An arginine stands on one helix of thioredoxin from Paenibacillaceae, its charged tip beside a nonpolar patch of valines and a methionine. That patch, a nearby loop and a second helix form the site for a 68-residue minibinder with two helices. Every structure and outcome described here is computed, and none comes from measurement.

Target sequence: MLQEWKKEENDFVALYFYTPLCGTCKVGERMLEVVQVALPEVKIYKVNINLHVEWAHEWKIESVPCLVVVKGGKVVEKRYAMQSVGHLYELLKEKLG

Starting binder: DKEEEIEEYIKQFKDDIKFFKRIIKEYKEEMKEGDEDDEELKERYKRLIKVMIELNEDYIEIIKEKLN

The binder's first helix sets Q12 against target Q83, D16 against the backbone of target V85, and F19 on target V85, G86 and Y89. Its second helix lays L48, V51 and L55 along the nonpolar patch, while E54 and D58 form salt bridges with the target's arginine, R30. Each step alters the working design, the best one so far.

## Step 1: F20→Y

With the replacement F20→Y, the binder is predicted to bind less strongly. Binder F20 only grazes target V34 and V85, and an added hydroxyl may be poorly accommodated beside valines that cannot hydrogen-bond to it. The variant has no reliable modelled pose, so this remains an inference. The starting design is kept.

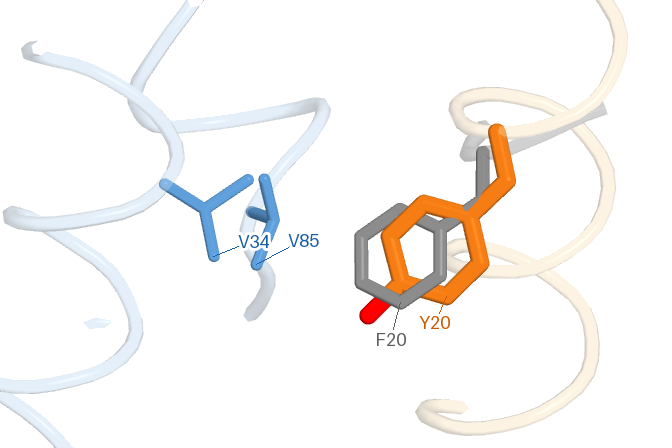
F20→Y near target V34 and V85, with the old side chain gray, the new one orange and target residues blue. These views use one predicted model apiece and draw its polar contacts as dashes; a bond that most other predictions lack is treated as absent in the text.

## Step 2: Q12→D and I23→Y

The variant with Q12→D and I23→Y, modelled with the target, appears to be a weaker binder and is set aside. One replacement puts a charge where the binder rests on target Q83, and the other adds a ring where it brushes target Y89. The complex is too uncertain to show which matters.

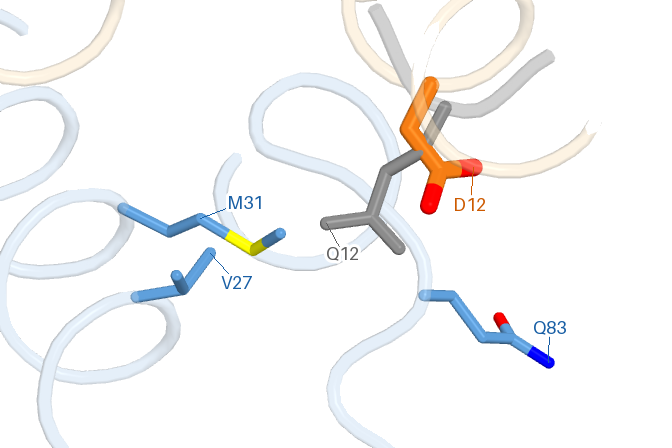
Q12→D with target V27, M31 and Q83.

## Step 3: F20→N and L55→M

Together, F20→N and L55→M push predicted binding far downward. Asparagine brings a polar amide to target V34 and V85, while flexible methionine replaces a leucine seated on target R30, M31 and V34. Either could loosen the nonpolar centre, but no dependable arrangement emerges, and both are dropped.

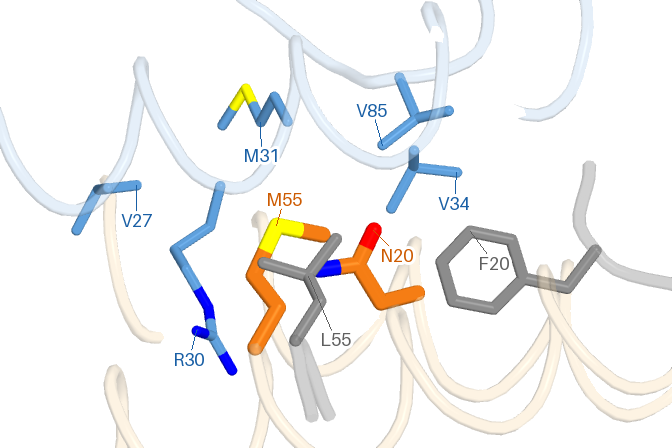
L55→M and F20→N with target V27, R30, M31, V34 and V85.

## Step 4: F20→M and V51→R

If the binder takes F20→M and V51→R, it is expected to bind less strongly. Binder V51 lies on target V34 and V37, where a long, charged arginine would plausibly be costly to bury. Position 20 also loses its ring, and the uncertain model cannot separate the two effects. Neither is kept.

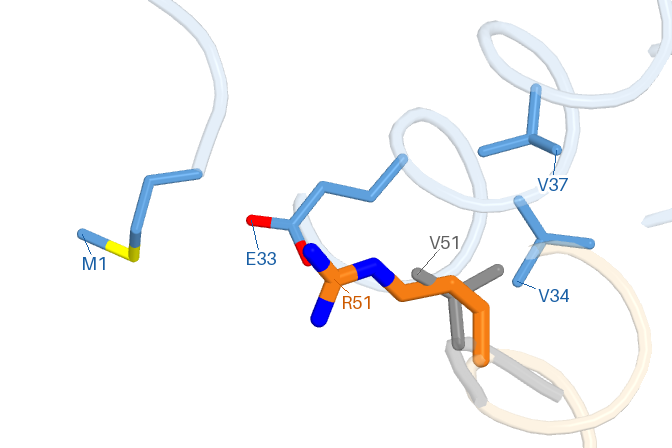
V51→R with target E33, V34 and V37.

## Step 5: Y59→R

The Y59→R variant is modelled as a stronger binder and becomes the working design. Tyrosine only skims target V27 and M31, whereas arginine reaches the loop and hydrogen-bonds to the backbone of target Q83. Its length and donor groups suit a backbone carbonyl, and that bond seems to outweigh the lost contact between binder L55 and target V34.

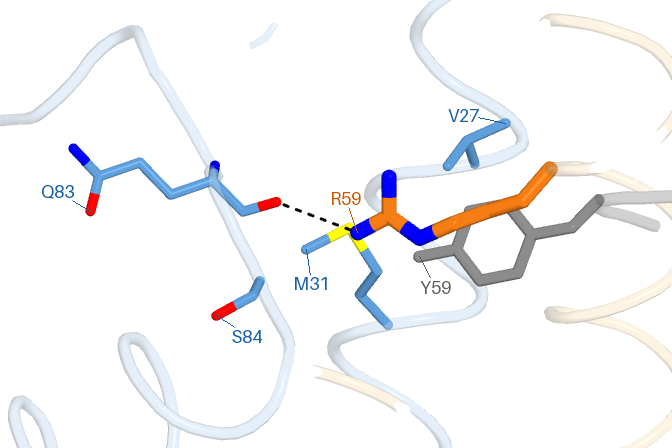
Y59→R with target V27, M31, Q83 and S84.

## Step 6: F19→Q and I62→A

Combining F19→Q with I62→A sends computed binding sharply downward, and the pair is discarded. The binder gives up the ring covering target V85, G86 and Y89 and shortens the side chain resting on target V27. Lost nonpolar contact is a likely cause, although the variant cannot be placed with confidence.

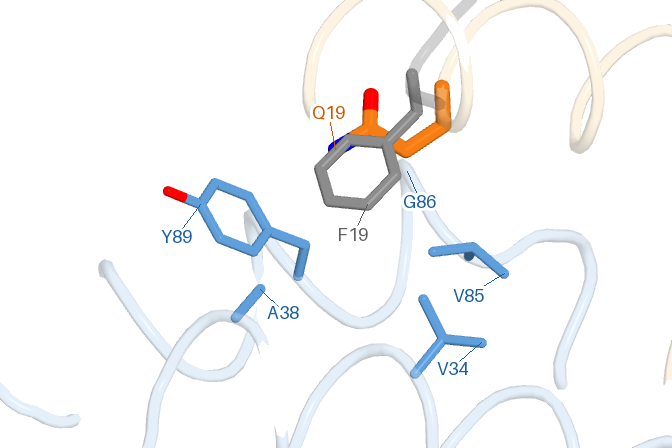
F19→Q with target V85, G86 and Y89.

## Step 7: M52→L and I62→F

Given M52→L and I62→F, the binder is predicted to hold the target less strongly. Leucine preserves the contact with target V34, phenylalanine spreads from target V27 onto G23 and T24, and binder L55 regains target V34. Yet binder R59 loses its bond to target Q83, which the extra packing apparently fails to repay. The working design stands.

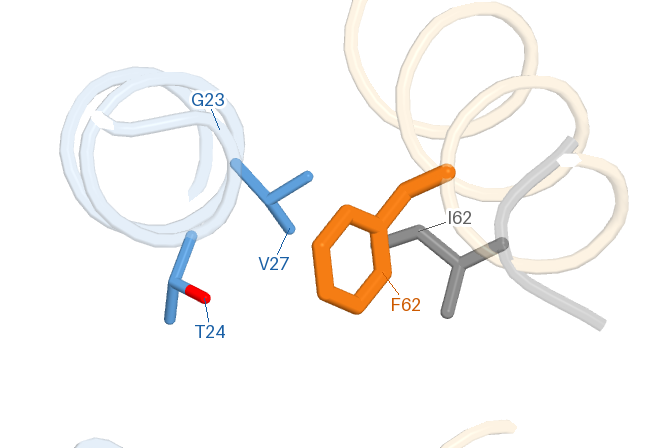
I62→F with target G23, T24 and V27.

## Step 8: I62→F

Modelled alone, I62→F also yields a weaker binder, so a loss does not require M52→L. The ring sits on target T24 instead of V27. Binder V51 and L55 gain packing on target V37 and V34, respectively, but the bond from binder R59 to target Q83 again disappears. The bulkier residue may shift the helix, and isoleucine stays.

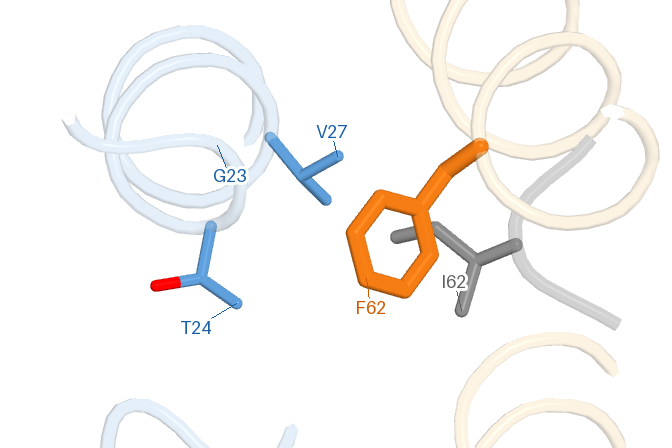
I62→F beside target G23, T24 and V27.

## Step 9: D15→E and F19→Y

The replacements D15→E and F19→Y move predicted binding downward and are not retained. The longer glutamate hydrogen-bonds to target S84, which aspartate hardly reaches, and some packing is gained elsewhere. However, tyrosine lacks phenylalanine's contact with target Y89, and binder R22 loses its salt bridge to target E90. Those losses may dominate.

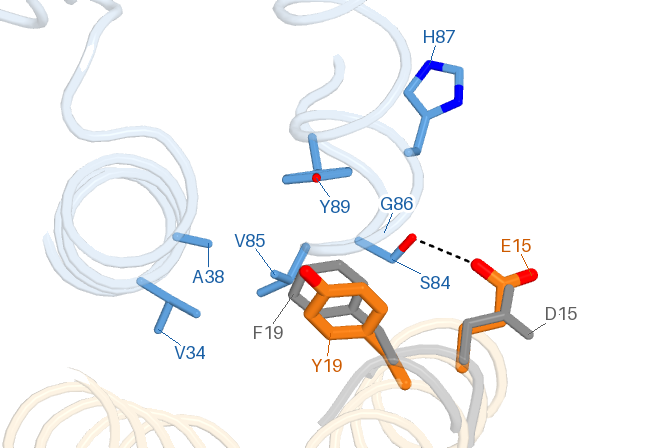
F19→Y and D15→E with target S84, V85, G86 and Y89.

## Step 10: F20→Y with R59 present

If the working design now takes F20→Y, it is expected to bind far less strongly. Binder F20 here rests fully on target V34 and V85, perhaps leaving less room for a hydroxyl than in step 1. No trustworthy pose is available to confirm this. Phenylalanine stays.

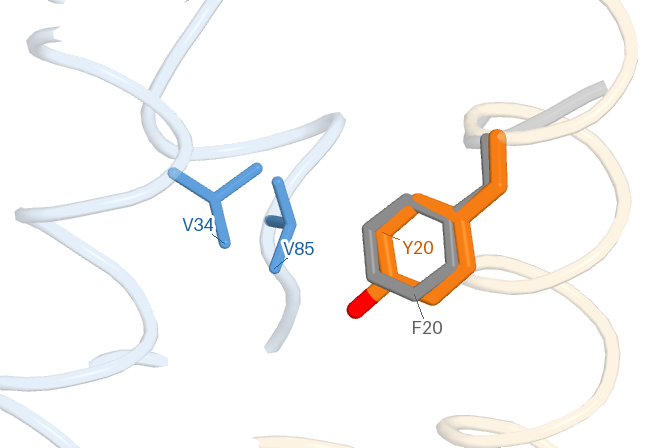
F20→Y with target V34 and V85.

## Step 11: D15→Q and R59→E

The variant carrying D15→Q and R59→E appears in the model as a weaker binder. The new glutamine leans on target S84 and binder Q12 gains target M31, but the glutamate merely brushes M31. A carboxylate cannot donate arginine's hydrogen bond to the target Q83 backbone, which may explain the decline. Both replacements are dropped.

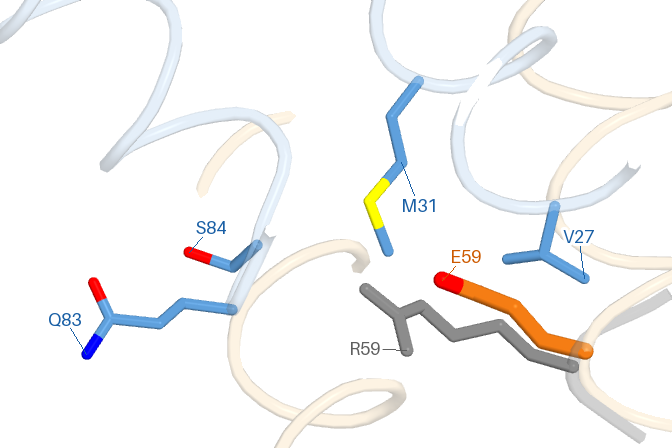
R59→E with target V27, M31, Q83 and S84.

## Step 12: D15→W and F19→P

Together, D15→W and F19→P drive predicted binding steeply downward, leaving no well-defined complex. Proline removes the ring lying on target V85, G86 and Y89 and tends to disrupt helices, while tryptophan may crowd target S84. Their shares of the loss are unknown, and the working design is unchanged.

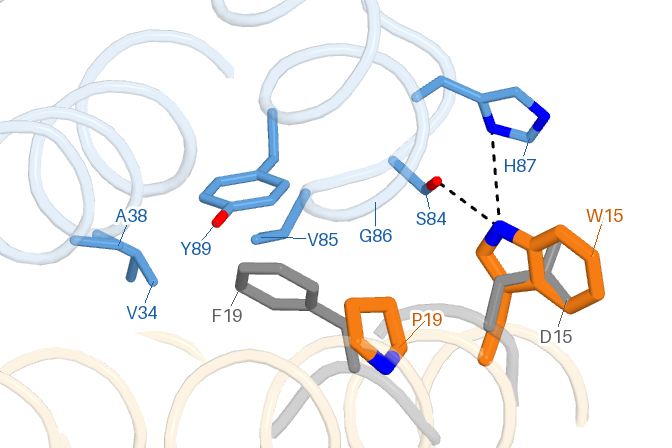
F19→P and D15→W with target S84, V85, G86 and Y89.

## Step 13: Q12→N and D58→T

With Q12→N and D58→T, the binder is predicted to bind more strongly, and both are carried forward. The shorter asparagine still rests on target Q83 and now hydrogen-bonds to its backbone, as binder R59 lets go. Threonine trades the salt bridge with target R30 for light contact with target K26, V27 and R30.

Binder D16 also gains packing on target S84 and a bond to the target G86 backbone, and binder L55 recovers target V34. A closer fit along the loop plausibly contributes, though neither replacement can be credited alone.

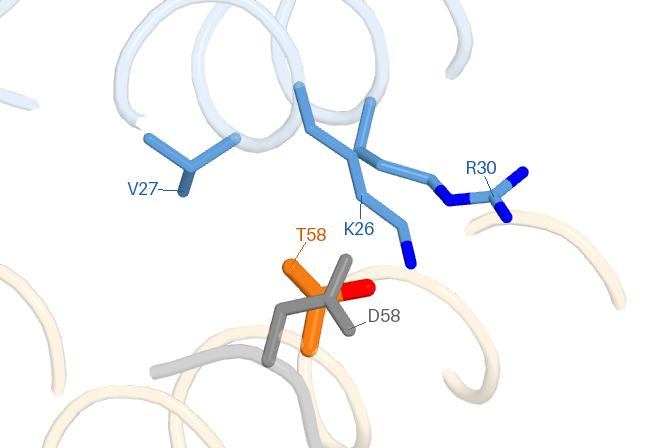
D58→T with target K26, V27 and R30.

## Step 14: Y9→R and E30→K

The variant with Y9→R and E30→K is computed to be a stronger binder and becomes the working design. Neither binder position touches the target steadily, before or after. Binder I62 gains target G23, while binder D16 loses its bond to target G86 and binder F20 leaves target V34. These contacts do not explain the improvement.

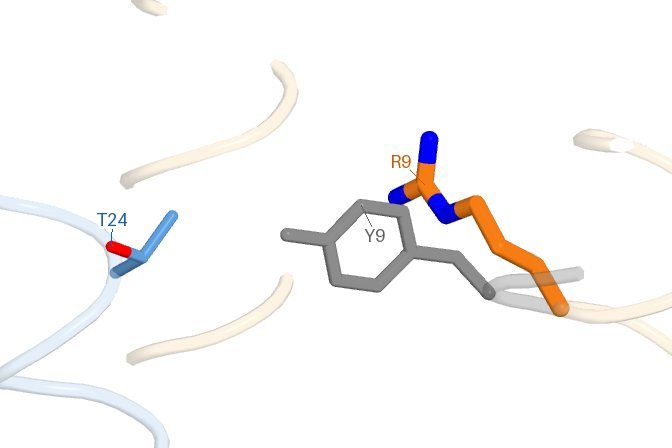
Y9→R with target T24.

## Step 15: T58→D and R59→N

Pairing T58→D with R59→N lowers predicted binding greatly. In the working design, T58 has settled against target K26, V27 and R30 and hydrogen-bonds to R30. Aspartate restores the salt bridge but contacts only that arginine. At binder position 59, asparagine keeps a faint touch on target V27 and gives up those on M31 and V85.

Binder V51 and I62 also lose target V37 and G23, respectively, although binder L48 gains target A38. The salt bridge seems insufficient compensation, but neither replacement is isolated and neither is kept.

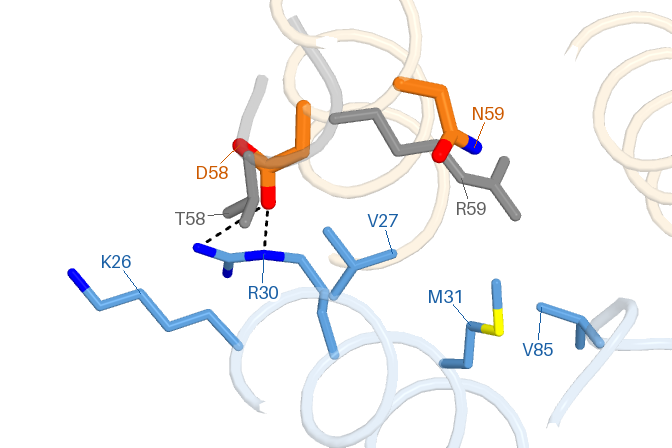
T58→D and R59→N with target K26, V27, R30, M31 and V85.

## Step 16: I62→F with N12 and T58 present

If this binder takes I62→F, it is expected to bind about as strongly as before. The ring adds target T24 to the contacts with G23 and V27, and binder D16 regains its bond to target G86. The earlier penalty may be absent because binder R59 no longer has a bond to target Q83 to lose. Isoleucine is retained.

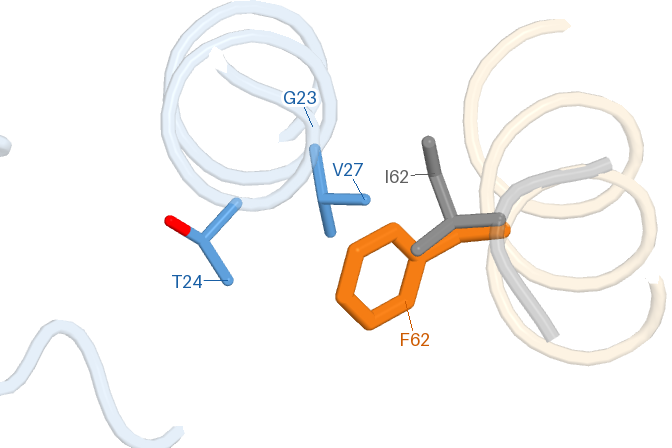
I62→F near target G23, T24 and V27.

## Step 17: E8→N and R47→K

The variant with E8→N and R47→K, modelled in the complex, seems no different as a binder and is not adopted. Binder position 8 has no lasting target contact in either form. Lysine lies against target V37 as arginine does, presumably because both offer a long hydrocarbon stem.

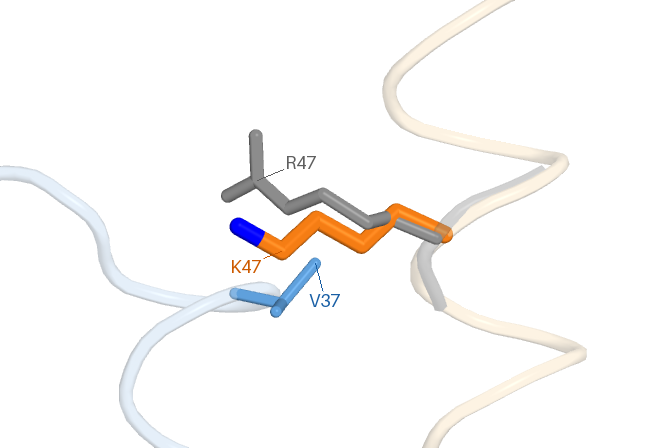
R47→K with target V37.

## The final design

The best design is that of step 14, which carries Y9→R, Q12→N, E30→K, D58→T and Y59→R. It is predicted to bind far better than the start, with a confidently modelled interface.

Final binder: DKEEEIEERIKNFKDDIKFFKRIIKEYKEKMKEGDEDDEELKERYKRLIKVMIELNETRIEIIKEKLN

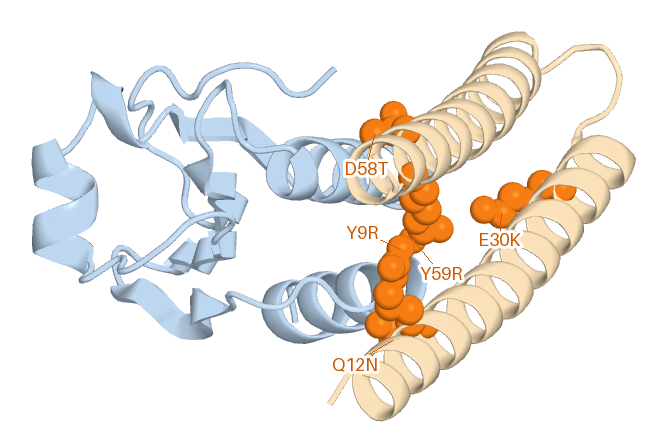
The final complex, with the target pale blue, the binder pale orange and side chains that differ from the start as orange spheres.

## What the target favors

Along the target's Q83–V85 loop, the predictions favor polar side chains that bond to the backbone: binder N12 to Q83, a role earlier filled by binder R59, and binder D16 to V85. Beside these they favor phenylalanine at binder positions 19 and 20, with binder R22 paired to target E90.

Across target M31, V34 and V37, the favored cover is nonpolar, supplied by binder L48, V51, M52 and L55, with arginine or lysine at position 47. Target R30 is met by a salt bridge from binder E54 and by the small, neutral T58. Isoleucine suffices at binder position 62, where a larger ring adds no predicted benefit. Binder R9 and K30 are favored as a pair, for reasons the contacts leave open.

The clearest replacement to avoid is tyrosine at binder position 20. Replacing F19, putting arginine at 51, shortening I62, or pairing D58 with N59 also accompanies weaker predicted binding, although each of these appears only in a step with two replacements.